Mutating a nanobody against a lactose-specific IIa component

The target is the lactose-specific IIa component of the PTS system from Clostridium thermobutyricum.

Target sequence: MEEVILNLMAHSGEAKSYAMEAINASKNNRFEKSEYLLQKANEELAYAQLSQSTLMQNEKNDSSLKISLLSVQAQDQLMTSMFLIDVAKELISLYLKIN

Starting nanobody, numbered sequentially along the chain: QVQLQESGGGLVQAGGSLRLSCAAAGRTDEIKWTGWFRQAPGKEREFVGTMSRSGVLIYYADSVKGRFIISRDNAKNTVYLQMNSLKPEDTAVYYCAAKFDYPLREEDYDYWGQGTQVTVSS

Modelled complex:
């Protein structure tokens, strides 16, 4: 249970990091690199989503308050990483159009 | 020197679905964007959506967002346009086009297909 929560948070963090790097690359007109970094962000998001699925199955059998609070925090990290990737795509679109 | 061929057009009732294909041949390794455009009778050609070579960046016109989905076959140099919840105003000739550079400041695509007719009856 705790390992699954840590994996979810770790992959969500990696996805955010790649998304921010992709924005920066497009800001510097390195669009091929930006596309690669966004692809890496999506790969990390996919791993986080697999961990979320495992968490949902395991949570049926464990209702401790500590696990519930960690689970909420981890799922919040996943949601913020999904949002950041969407924002990154919009910002990259802007840099593609102005340069 | 890229050749693009659309297929999959036809007649469909409103609310229905249709999938278009864009097969590319020639120097496909130089393509950076594959886009979909449409032109209704008496109107200017309009942008529908575009996909980067890797498929990671996909952008849609507001009029089709949420209804149309661009995808690709990783093995086949083929880009698809899945059109769902079709409306009579989606009636047009649909074209695929290839762009050889990354900036989207200008919507100047380098190569165009012949077009495929999509007709949506009410």
């Amino acid at each position: 249970m705790e390992e699954v929560i840590l994996n979810l948070m770790a992959h969500s963090g990696e996805a955010k990091s790649y998304a921010m790097e992709a924005i920066n690359a497009s800001k510097n007109n390195r669009f091929e690199k930006s596309e690669y970094l966004l692809q890496k962000a999506n790969e990390e998001l996919a791993y986080a989503q697999l961990s979320q699925s495992t968490l949902m199955q395991n949570e049926k059998n464990d209702s401790s308050l500590k696990i519930s609070l960690l689970s909420v925090q981890a799922q919040d990290q996943l949601m913020t990483s999904m949002f950041l990737i969407d924002v990154a795509k919009e910002l990259i679109s802007l840099y593609l159009k102005i340069n | 020197q890229v050749q693009l061929q659309e297929s999959g057009g036809g007649l469909v009732q409103a609310g229905g679905s249709l999938r278009l294909s864009c097969a590319a041949a020639g120097r496909t390794d130089e393509i950076k964007w594959t886009g979909w455009f449409r032109q209704a009778p008496g109107k200017e050609r309009e942008f529908v959506g575009t996909m980067s070579r890797s498929g990671v960046l996909i952008y849609y016109a507001d009029s089709v967002k949420g209804r149309f989905i661009i995808s690709r076959d990783n093995a086949k140099n083929t880009v698809y346009l899945q059109m769902n919840s079709l409306k009579p105003e989606d009636t047009a000739v649909y074209y695929c086009a290839a762009k050889f550079d990354y900036p989207l400041r200008e919507e100047d695509y380098d190569y165009w297909g012949q077009g495929t007719q999509v007709t949506v009856s009410s």

All structures and outcomes here are computed predictions, not measurements.

Looking at W33→F in CDR1 with I58→T in CDR2, the predicted binding verdict is favorable. The smaller ring at 33 only grazes target L96, which tryptophan packed against, and neither residue at 58 keeps a contact. Binder Y102 now packs on L96 and binder Y59 gains a hydrogen bond to the backbone of target S93, while binder L57 leaves target L38. The benefit may come from this resettling. The variant becomes the template for further mutations.

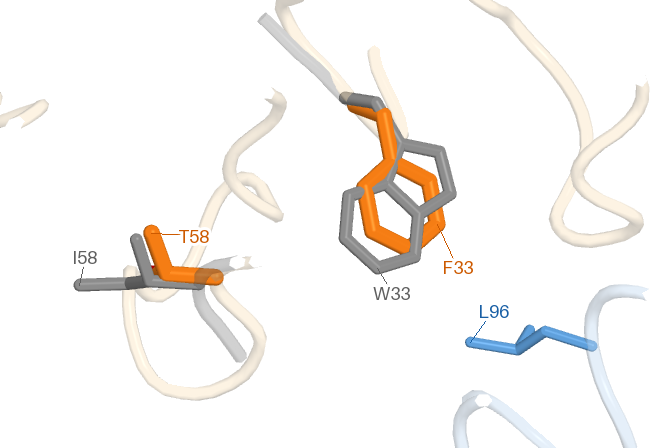
W33→F and I58→T with target L96, showing old side chains in gray, new ones in orange and target residues in blue. Throughout, dashed lines are the polar contacts of just the one model drawn; only those that persist from model to model count as bonds in the text.

The variant with D101→E and P103→S, both in CDR3, is predicted to be inconsequential for binding. Position 101 stays off the target, and serine gives up proline's packing on target N99, only brushing L96. Binder F33 and L104 gain packing on target L96 and S93 respectively, but binder Y59 loses its new hydrogen bond. These shifts may cancel out, and the template stays.

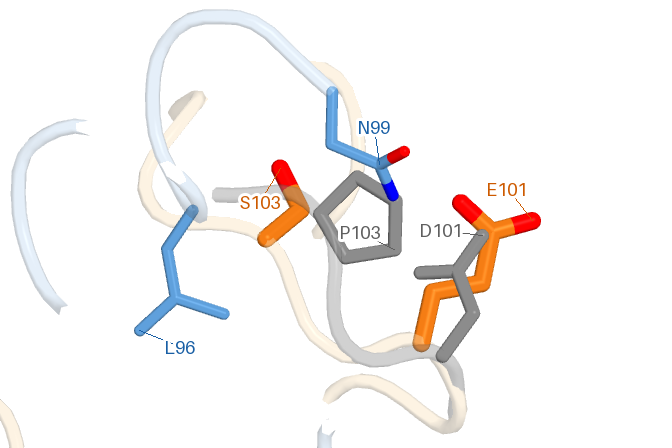
P103→S and D101→E with target L96 and N99.

K99→V with D101→E in the binder's CDR3 is expected to lower affinity sharply. No reliable binding arrangement emerges, and both mutations are dropped. Neither position holds the target in the template, so contacts do not explain the loss.

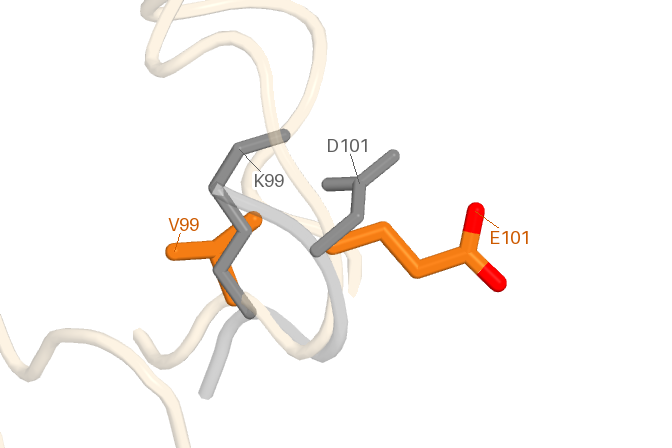
K99→V and D101→E, with no target residue close enough to draw.

P103→S with Y109→F, both in CDR3, versus the template: the predicted advantage goes to the variant. Serine now hydrogen-bonds to the backbone of target N99, where proline only packed, and position 109 remains out of contact. Binder Y102 also bonds to N99, binder K32 forms a salt bridge with target E32, and binder F33 packs on L96, though binder S54 loses packing on target E35. The added polar contacts may help, but serine tied with a different partner and cannot take sole credit. This is the new template.

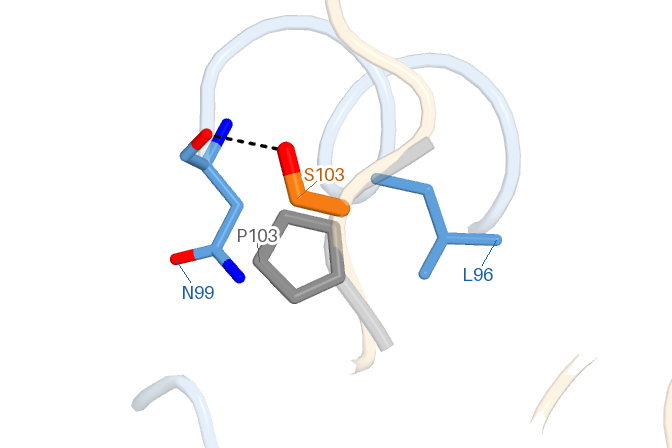
P103→S with target L96 and N99.

The variant with S52→T and S54→Q in CDR2 is predicted to lose much of its affinity. Both template serines hydrogen-bond to target E35, whereas the variant cannot be placed confidently. Threonine and glutamine can also donate hydrogen bonds, so extra branching or length may be the difficulty. Both serines stay.

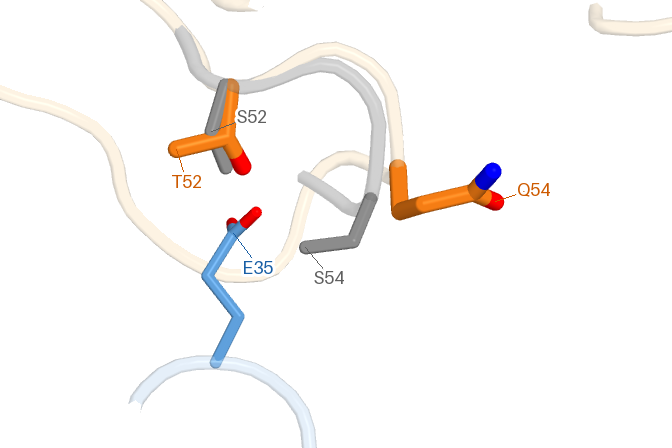
S54→Q and S52→T with target E35, overlaid on the template's pose.

Y102→K with L104→V in CDR3 leaves the binder's modelled hold far looser. Tyrosine packs on target F31, E32, E35 and L96 and hydrogen-bonds to E35 and N99, while leucine packs on L96 and bonds to it backbone to backbone. The variant has no dependable fit and is discarded. Lysine suits the nearby acids in charge but lacks a broad ring, and valine has less reach, so either could be responsible.

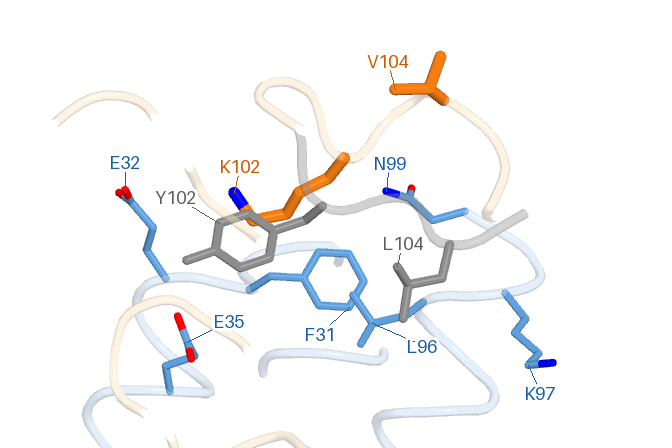
Y102→K and L104→V with target F31, E32, E35, L96, K97 and N99, overlaid on the template's pose.

For V56→I in CDR2 with E106→D in CDR3, the computed binding verdict is neutral. Isoleucine packs on target L38 and Q39 just as valine does, position 106 stays clear of the target, and binder Y59 adds packing on L96. The extra carbon at 56 seems to fit without paying off, so the template is unchanged.

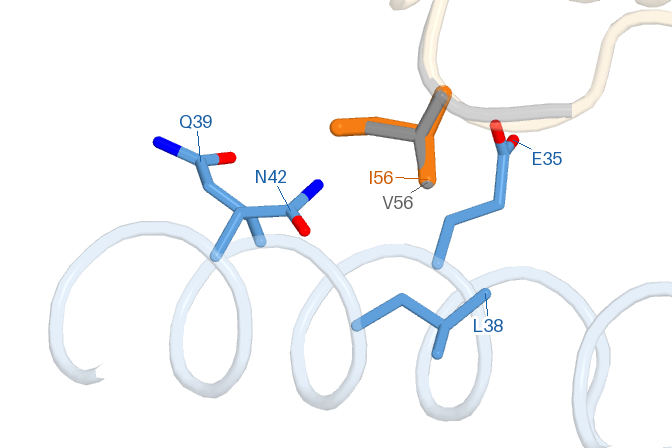
V56→I with target E35, L38, Q39 and N42.

S52→A with L104→I is predicted to be strongly detrimental. Alanine lacks the hydroxyl that bonds to target E35, and isoleucine moves a branch next to the backbone that pairs with target L96. Either could undermine the complex, which no longer settles convincingly. Neither is kept.

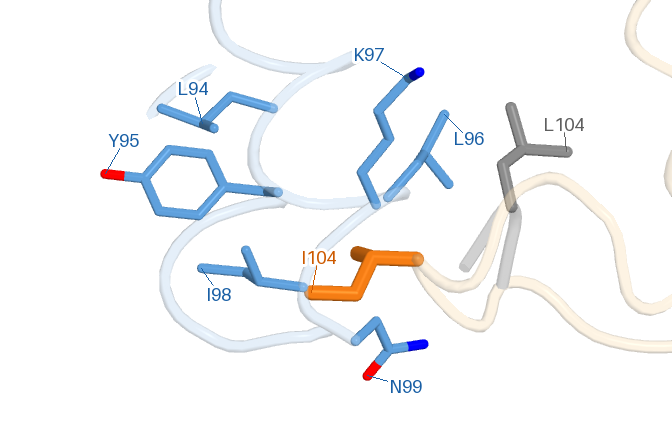
L104→I with target L94 through N99, overlaid on the template's pose.

S54→N with L57→R in the binder's CDR2 is expected to reduce affinity greatly. In the template, S54 bonds to target E35 and L57 packs on target E35 and I92, but the variant's placement is uncertain. Asparagine may be too bulky for the serine's spot, or charged arginine may sit poorly against nonpolar I92. The template stands.

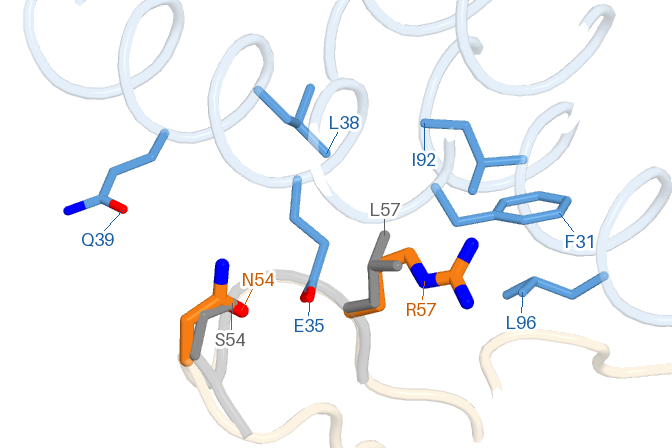
L57→R and S54→N with target F31, E35, L38, Q39, I92 and L96, overlaid on the template's pose.

Comparing F33→Y and R105→K with the template, predicted binding favors the template by far. No trustworthy complex forms, and both mutations are set aside. Binder F33 packs on target L96, where an added hydroxyl might lack a partner. Binder R105 only skims target L96, K97 and N99, so its contacts say little about a loss this large.

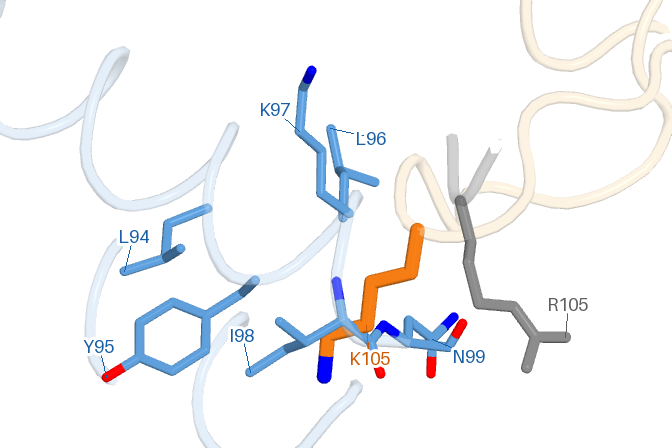
R105→K with target L94 through N99, overlaid on the template's pose.

The variant with G55→A in CDR2 and K99→V in CDR3 is predicted to gain affinity. Neither position has a lasting target contact before or after. Nearby, binder V56 adds packing on target E35, binder L104 reaches target S93, and binder R105 bonds to the backbone of target K97. An indirect effect on loop shape is plausible. K99→V also appeared in a large loss, so its effect seems to depend on the surrounding sequence. Both mutations enter the template.

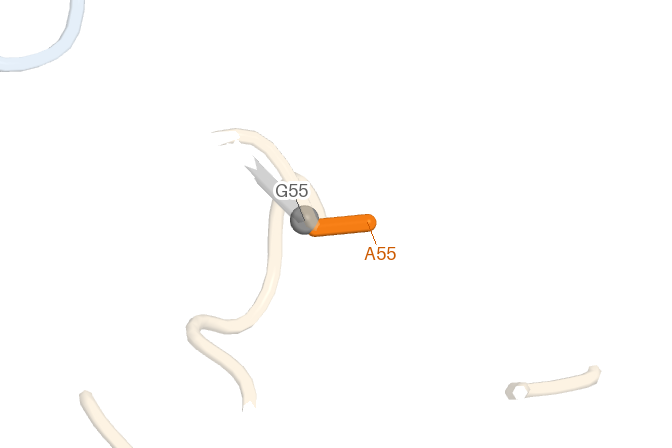
G55→A, with no target residue close enough to draw.

V56→I with Y102→K makes the predicted grip much weaker. Valine's packing on target E35, L38 and Q39 and tyrosine's contacts with target F31, E32, E35 and L96 give way to an unresolved interface. Isoleucine was tolerated earlier, while lysine at 102 has now featured in two large losses, making the missing tyrosine the likelier cause. The template is retained.

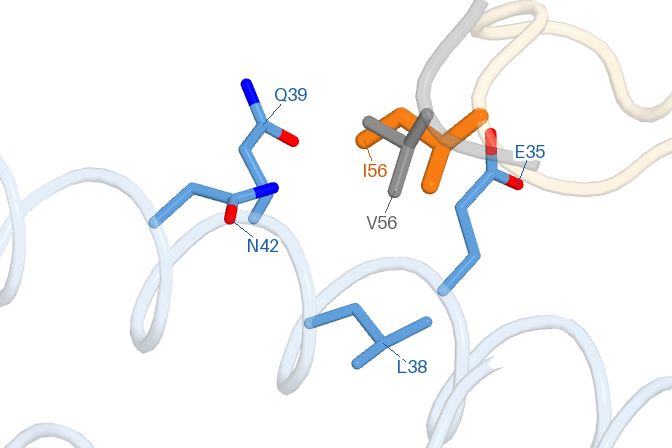
V56→I with target E35, L38, Q39 and N42.

Looking at S103→Y with R105→F in CDR3, the predicted binding verdict is strongly unfavorable. In the current template, S103 only brushes target L96, while R105 packs on target K97 and bonds to the backbones of target K97 and N99. The variant docks unreliably and is rejected. Two new rings may crowd this end of the helix, and phenylalanine has no side-chain hydrogen-bond donor.

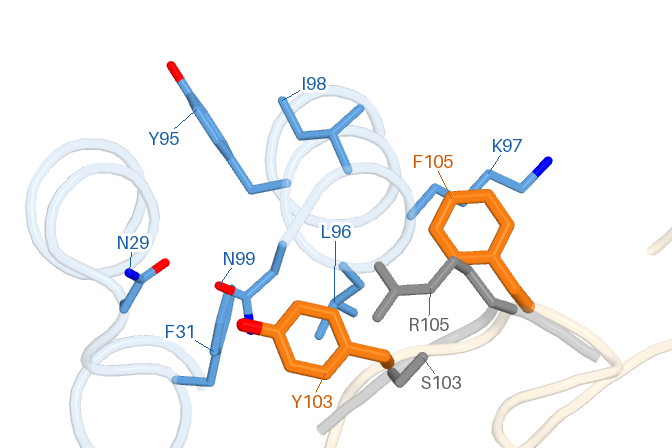
R105→F and S103→Y with target N29, F31 and Y95 through N99, overlaid on the template's pose.

The variant with Y59→N and L104→V is computed to bind far worse. Tyrosine packs on target K89 and S93 and bonds to the K89 backbone, whereas asparagine just glances off target K97. Valine still packs on target L96 and K97 but loses S93 and the backbone bond to L96. Binder R105 also lets go of K97. The shorter side chains appear unable to span this stretch of helix, and neither is adopted.

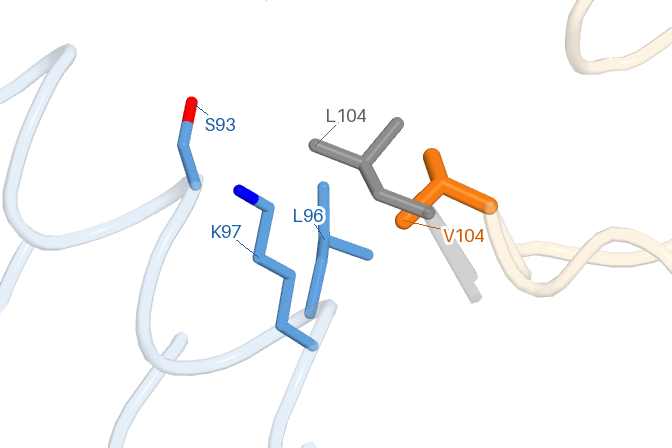
L104→V with target S93, L96 and K97.

T58→I with F100→L in the binder is expected to lower affinity steeply. Threonine makes only slight contact with target K89 and phenylalanine has no regular partner, so contacts do not explain why the variant lacks a credible fit. Restoring the original isoleucine or removing the CDR3 ring may alter how the loops are supported. The template stays.

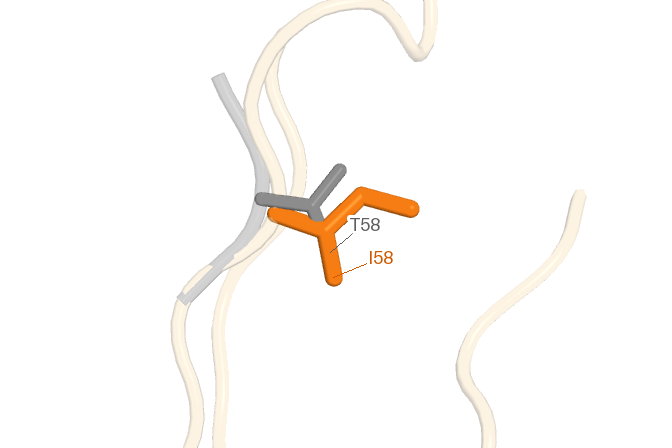
T58→I overlaid on the template's pose, with no target residue close enough to draw.

V56→L with Y102→N versus the template: a large predicted advantage to the template. The variant yields no clear binding mode and is dropped. Leucine reshapes the side chain lying on target E35, L38 and Q39. Asparagine can hydrogen-bond but probably cannot cover target F31, E32 and L96 as tyrosine does, consistent with the losses seen with lysine.

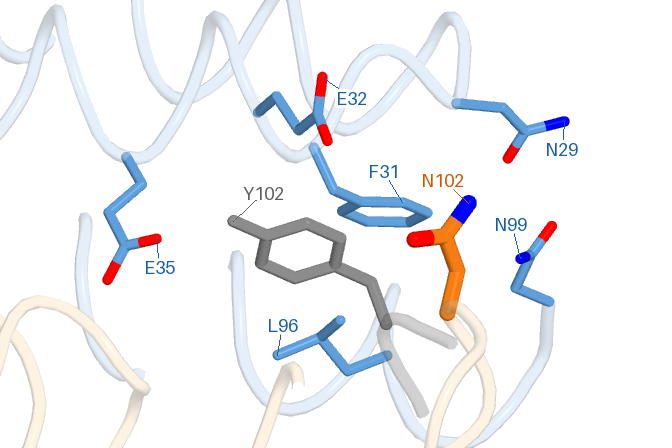
Y102→N with target N29, F31, E32, E35, L96 and N99, overlaid on the template's pose.

The best design carries W33→F, G55→A, I58→T, K99→V, P103→S and Y109→F. It is predicted to bind far better than the starting nanobody, with moderate confidence in the modelled interface.

Final sequence: QVQLQESGGGLVQAGGSLRLSCAAAGRTDEIKFTGWFRQAPGKEREFVGTMSRSAVLTYYADSVKGRFIISRDNAKNTVYLQMNSLKPEDTAVYYCAAVFDYSLREEDFDYWGQGTQVTVSS

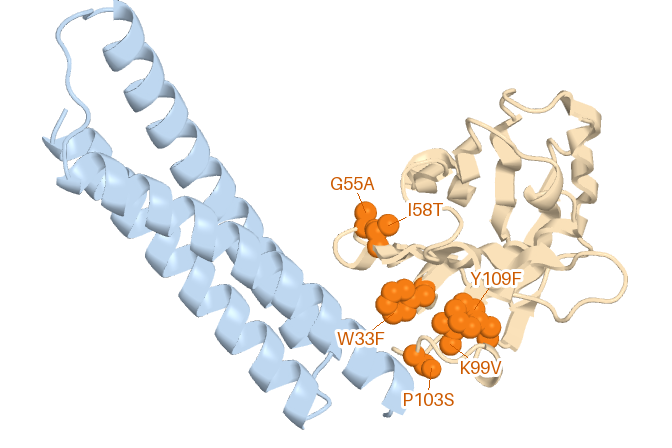
The final complex, with the target in pale blue, the binder in pale orange and side chains that differ from the start as orange spheres.

The predictions favor a binder built around target E35 and L96. For E35, they favor small hydroxyl donors at binder S52 and S54, plus Y102, whose ring also covers target F31, E32 and L96. Nonpolar side chains complete the patch: binder F33 on L96, valine or possibly isoleucine at binder 56 on target L38 and Q39, and binder L57 on target I92. Along the target's last helix, they favor a long aromatic donor at binder Y59 for K89 and S93, leucine at binder 104 with its backbone bond to L96, and arginine at binder 105 for K97 and N99.

The changes to avoid on these predictions are replacing Y102, resizing the two serines, putting a beta-branched residue at 104, charging 57, shortening 59 and crowding 103 and 105 with rings. Because mutations came in pairs, each of these is an inference. The predicted gains come from changes at the edge of the interface or away from it that leave the central residues in place, though such positions also figure in large losses and need checking in each new combination.